Researcher: The target is a KGK family protein from Pleurocapsales: MELNEFLKQCEDDDVLCWKENLFKFKTIKYAIEYTFIHKIGNKITESLKQHHNINISDTNWFENGIPFSILKSGYKGWQKGKLKIKVVLEFEPDEPEKPESPLDDIRQDINEKNI

The starting antibody Fv, numbered sequentially along each chain, is: VH: QVQLVQSGAEVKKPGSSVKVSCKASGGTFSHYMISWVRQAPGQGLEWMGRIVTKYDIANYAQKFQGRVTITADESTSTAYMELSSLRSEDTAVYYCASKNFYRSDDDDDFEIWGQGTMVTVSS VL: DIQMTQSPSSLSASVGDRVTITCRASQGDSDDVAWYQQKPGKAPKLLIYDASRLHTGVPSRFSGSGSGTDFTFTISSLQPEDIATYYCQQDDLTSATFGGGTKVEIK

Modeller: All structures and effects on binding discussed here are computed predictions, not laboratory measurements.

Researcher: What happens when the starting design, our reference, receives VH K54L and VL L93F?

Modeller: The pair gives a predicted loss. VH Lys54 in CDR-H2 forms a salt bridge with the target's Glu33, which an uncharged leucine only grazes. In CDR-L3, VL Phe93 keeps the leucine's packing against the target's Tyr30, Ala31 and Tyr34, and its backbone hydrogen bond. The missing bridge is the likelier cause, though neither mutation is tried alone.

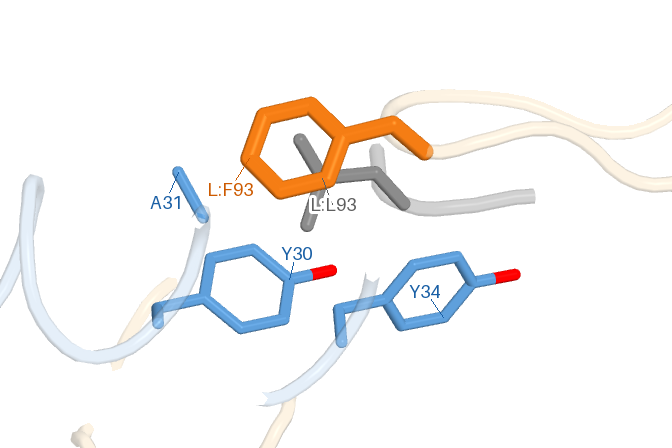
VL L93F beside the target's Tyr30, Ala31 and Tyr34, with the old side chain gray, the new one orange and target residues blue. In every panel, a dashed line is a polar contact in that particular model; the text counts only contacts that most of the models share.

Researcher: How about VL D92E with VL L93I?

Modeller: Predicted binding is essentially unchanged, so the reference stays. VL Ile93 makes the same contacts as leucine. The longer VL Glu92 keeps a backbone hydrogen bond to the target's Tyr34 but gives up the salt bridge to its Lys39, suggesting that this bridge is dispensable.

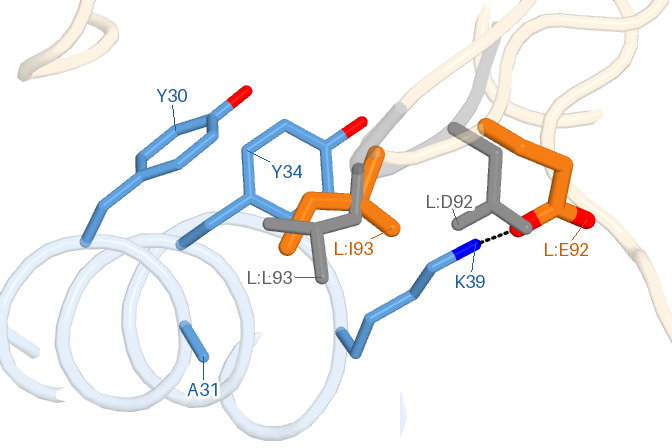
VL L93I and D92E with the target's Tyr30, Ala31, Tyr34 and Lys39.

Researcher: And VH V52R together with VL D92Y?

Modeller: That is a predicted loss. Like the valine, VH Arg52 rests against the target's Tyr30, and it adds a salt bridge to Glu33, while VL Tyr92 loses the one to the target's Lys39. In CDR-H3, VH Phe101 and Arg103 come away from the target's Ile37, and the backbone hydrogen bond from VH Phe101 to the target's His38 disappears. The larger side chains may disturb the fit more than a new charge pair can repay.

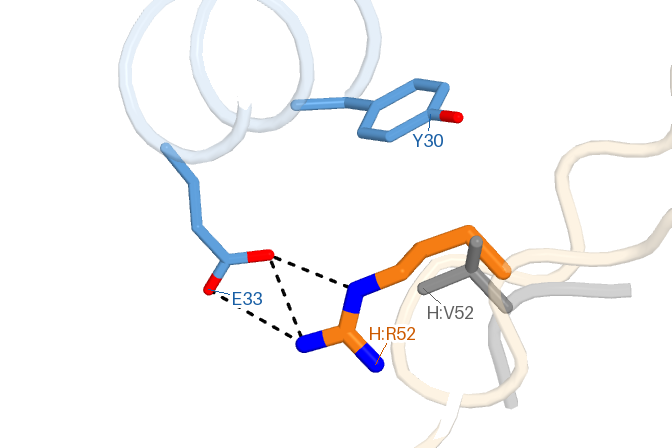
VH V52R next to the target's Tyr30 and Glu33.

Researcher: What does VH Y55D do alongside VL S30F?

Modeller: The predicted loss is large. In the reference, VH Tyr55 of CDR-H2 lies against the target's Lys26, Lys29 and Tyr30 and hydrogen-bonds to Glu33, whereas VL Ser30 only brushes the target's Lys39. The candidate cannot be placed reliably, so its contacts are unknown. Aspartate would remove the ring and bring negative charge near the target's Glu33, but the VL mutation could also contribute.

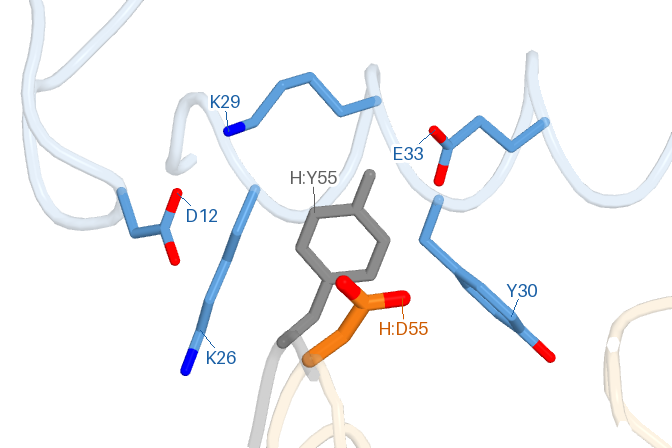
VH Y55D with the target's Asp12, Lys26, Lys29, Tyr30 and Glu33.

Researcher: Take VL D29K and VL R53K.

Modeller: They bring no real predicted gain or loss. VL Asp29 in CDR-L1 hardly reaches the target's Lys43, and its replacement finds no lasting partner. In CDR-L2, VL Lys53 trades arginine's hydrogen bond to the target's Ser57 backbone for one to Asn42. Exchanging one polar contact for another plausibly comes out even.

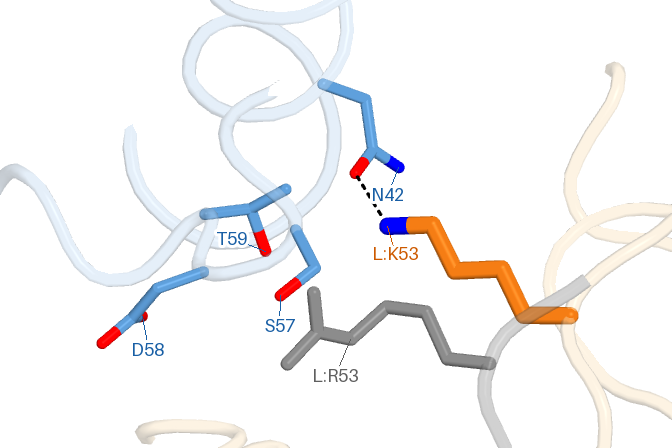
VL R53K near the target's Asn42, Ser57, Asp58 and Thr59.

Researcher: What follows from VH Y102R with VL D31G?

Modeller: The prediction stays about level. VH Tyr102 packs against the target's Ile37 and Glu63, while arginine merely skims Asn60, Glu63 and Asn64. VL Gly31 gives up aspartate's packing on the target's Asn42. Either these contacts matter little, or new packing between VH Tyr55 and the target's Glu33 offsets them.

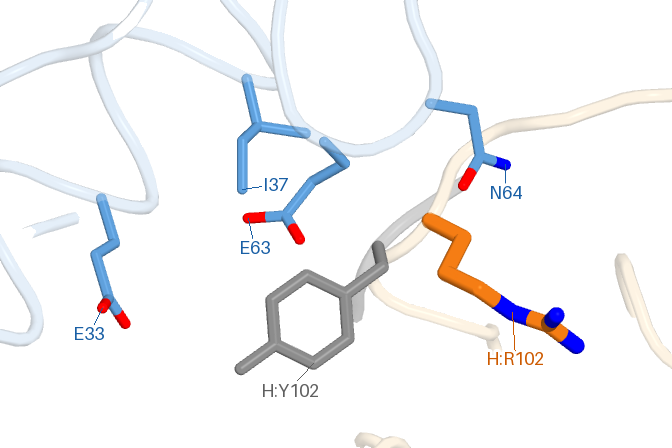
VH Y102R with the target's Glu33, Ile37, Glu63 and Asn64.

Researcher: How does VH Y55V fare with VH R103S?

Modeller: A large predicted loss results, with no trustworthy placement on the target. Valine has neither the broad ring nor the hydroxyl of VH Tyr55. VH Arg103 normally packs on the target's Ile37 and His38 and hydrogen-bonds to the Ile37 backbone, probably beyond serine's reach. Either mutation could be responsible.

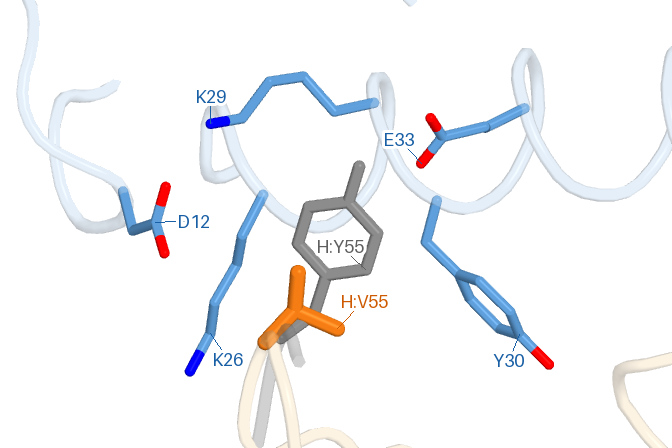
VH Y55V laid onto the reference pose, with the target's Asp12, Lys26, Lys29, Tyr30 and Glu33.

Researcher: And VH Y55N by itself?

Modeller: Here too the predicted loss is large, and the binding pose is uncertain. This candidate isolates the position: replacing VH Tyr55 with asparagine is enough. Asparagine can form hydrogen bonds, but it is presumably too short to cover the target's Lys26, Lys29 and Tyr30 while reaching Glu33.

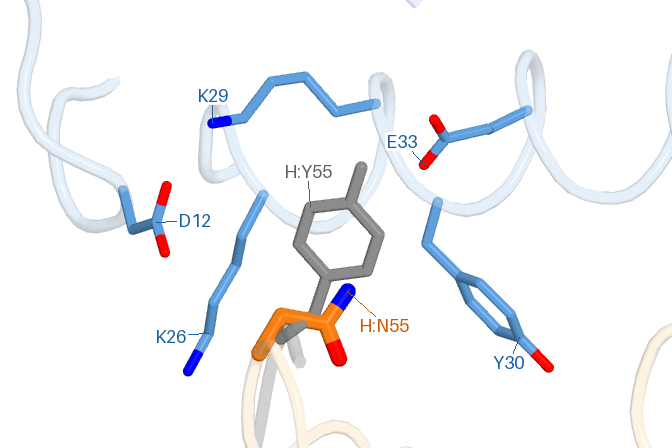
VH Y55N laid onto the reference pose, with the target's Asp12, Lys26, Lys29, Tyr30 and Glu33.

Researcher: What about VL D50Y?

Modeller: It produces a predicted gain and becomes the reference. VL Asp50 in CDR-L2 scarcely meets the target's Asn42 and Thr59. Tyrosine packs against the target's His38 and Asn42 and hydrogen-bonds to the His38 backbone, so a ring with a polar tip seems to fill unused space. Elsewhere, VL Arg53 switches from the target's Ser57 to Asn42, and VH Met33 settles against the target's Tyr34.

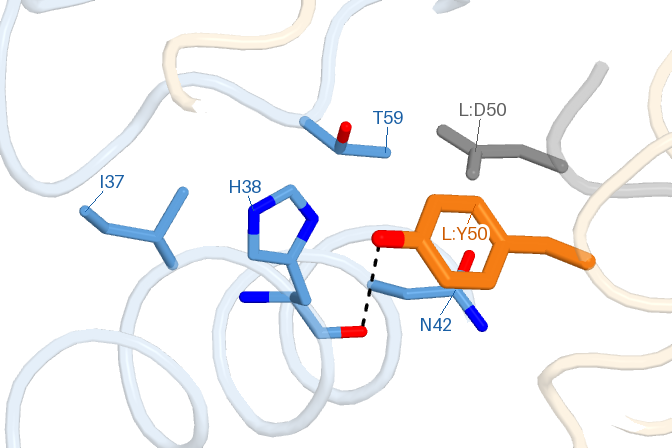
VL D50Y with the target's Ile37, His38, Asn42 and Thr59.

Researcher: On that reference, what do VH S104I and VL S30W do?

Modeller: They add a predicted gain, and both are carried forward. VH Ser104 in CDR-H3 is only just in contact with the target's Asn60, whereas isoleucine makes a backbone hydrogen bond to it and packs on His38. VL Trp30 replaces serine's hydrogen bond to the target's Lys39 with packing across Thr35, Lys39, Ile40 and Lys43. Lysine's long carbon chain makes a good surface for an aromatic ring. VL Asp31 also gains a salt bridge to the target's Lys43, while VL Asp92 loses its bridge to Lys39. Burying more surface probably helps, but the credit belongs to the pair.

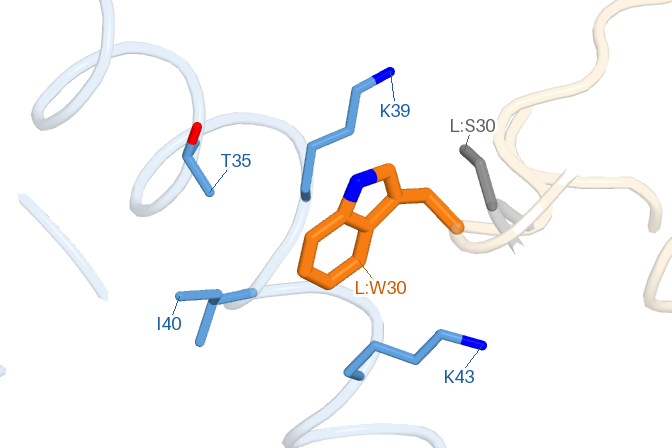
VL S30W with the target's Thr35, Lys39, Ile40 and Lys43.

Researcher: Now consider VL D92T with VL L93N.

Modeller: This candidate takes over as the reference with a predicted gain. VL Thr92 loses the backbone hydrogen bond to the target's Tyr34 and makes only glancing contact. VL Asn93 packs less widely than leucine, but keeps contact with the target's Tyr34 and the backbone hydrogen bond to Tyr30, adding hydrogen bonds to Thr35 and the Ala31 backbone. VL Asp29 now forms a salt bridge with the target's Lys39. An amide may suit this partly polar stretch of helix, though its effect cannot be separated from the threonine's.

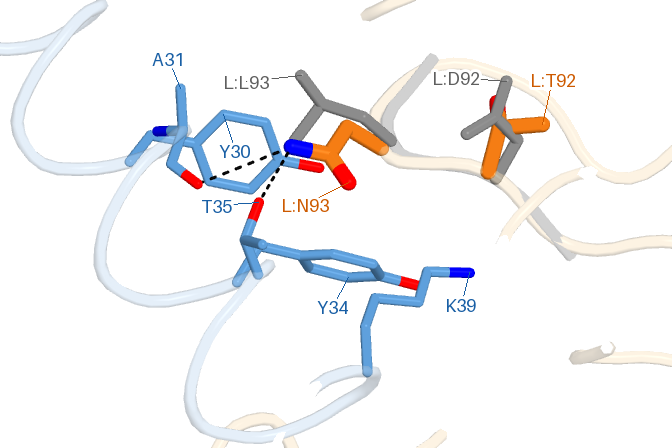
VL L93N and D92T with the target's Tyr30, Ala31, Tyr34, Thr35 and Lys39.

Researcher: What comes of VH V52Y and VH Y55M?

Modeller: Together they cause a large predicted loss. Both new residues touch the target's Tyr30, but methionine lacks the tyrosine's packing on Lys29 and hydrogen bond to Glu33. The salt bridge from VH Lys54 to the target's Glu33 goes too, as does the one from VL Asp29 to Lys39. A ring at VH position 52 apparently cannot stand in for the one at 55, and may itself crowd the site.

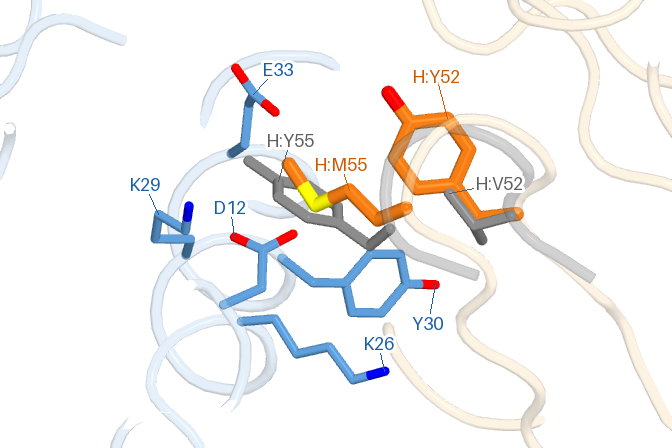
VH Y55M and V52Y with the target's Asp12, Lys26, Lys29, Tyr30 and Glu33.

Researcher: And VL S52K plus VL D91E?

Modeller: Predicted binding holds roughly steady, and neither is kept. VL Ser52 has no regular partner, and lysine only grazes the target's Glu46. VL Glu91 retains a backbone hydrogen bond to the target's Lys39 but loses aspartate's salt bridge there and its hydrogen bond to Tyr34. VL Asn93 also loses its bonds to the target's Ala31 and Thr35. New hydrogen bonds from CDR-H2 to the target's Lys26 and Tyr30 may compensate.

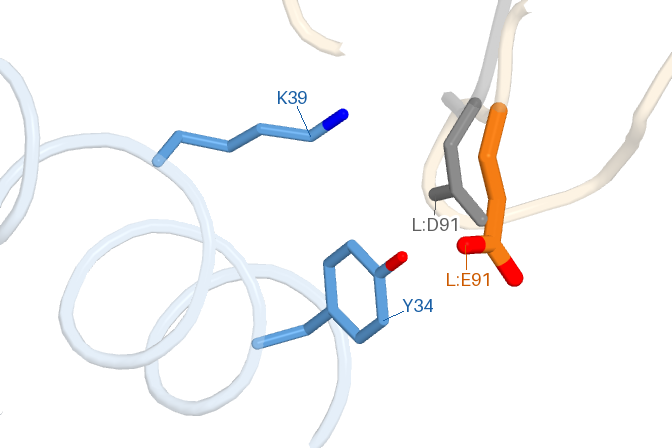
VL D91E beside the target's Tyr34 and Lys39.

Researcher: How do VH F101L and VH R103H compare?

Modeller: The prediction is about even, leaving the reference in place. VH Leu101 keeps the packing on the target's Tyr30 and Tyr34 and the backbone hydrogen bond to His38, but not phenylalanine's contact with Glu33 and Ile37. VH His103 hydrogen-bonds to the target's Asn64, where arginine only packs. VH Tyr102 picks up the target's Glu33, perhaps helping to balance the losses, which include polar contacts from VL Asp91 and Asn93.

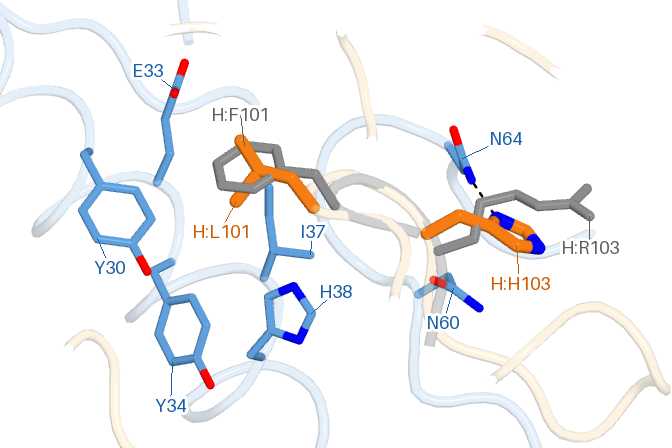
VH F101L and R103H with the target's Tyr30, Glu33, Tyr34, Ile37, His38, Asn60 and Asn64.

Researcher: Which design comes out best overall?

Modeller: The one carrying VH S104I and VL S30W, D50Y, D92T and L93N. It shows a large predicted gain over the start, with a confidently modelled interface: VH: QVQLVQSGAEVKKPGSSVKVSCKASGGTFSHYMISWVRQAPGQGLEWMGRIVTKYDIANYAQKFQGRVTITADESTSTAYMELSSLRSEDTAVYYCASKNFYRIDDDDDFEIWGQGTMVTVSS VL: DIQMTQSPSSLSASVGDRVTITCRASQGDWDDVAWYQQKPGKAPKLLIYYASRLHTGVPSRFSGSGSGTDFTFTISSLQPEDIATYYCQQDTNTSATFGGGTKVEIK

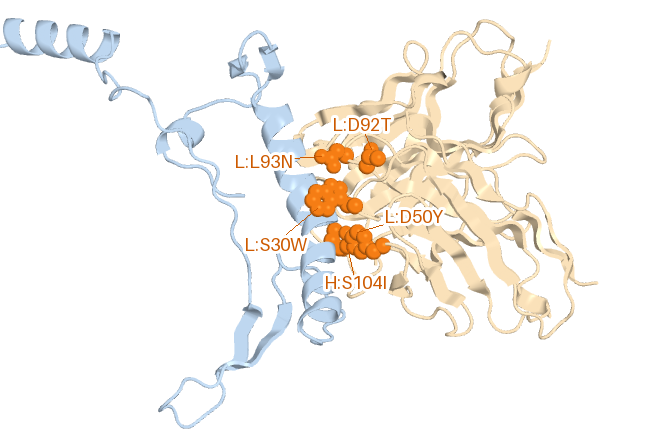
The whole final complex, with the target pale blue, the binder pale orange and side chains that differ from the start as orange spheres.

Researcher: What does this target want from a binder?

Modeller: The predictions favor covering its helical face from Lys26 to Lys43, with CDR-H3 reaching the loop around Asn60. The clearest preference is tyrosine at VH 55, lying on the target's Lys29 and Tyr30 and bonding to Glu33, supported by lysine at VH 54. VH 101 suits a hydrophobic side chain against the target's Tyr30 and Tyr34.

Tyrosine is favored at VL 50, against the target's His38 and Asn42. On the evidence of pairs, so are isoleucine at VH 104 with tryptophan at VL 30, covering the target's Ile37 to Lys43, and threonine with asparagine at VL 92 and 93. Aspartates at VL 29, 31, 32 and 91 complement the target's Lys39 and Lys43, although individual bridges seem replaceable.

Above all, the predictions argue against replacing VH Tyr55. More tentatively, they discourage removing the charge at VH 54 or enlarging VH Val52, even when that adds a salt bridge.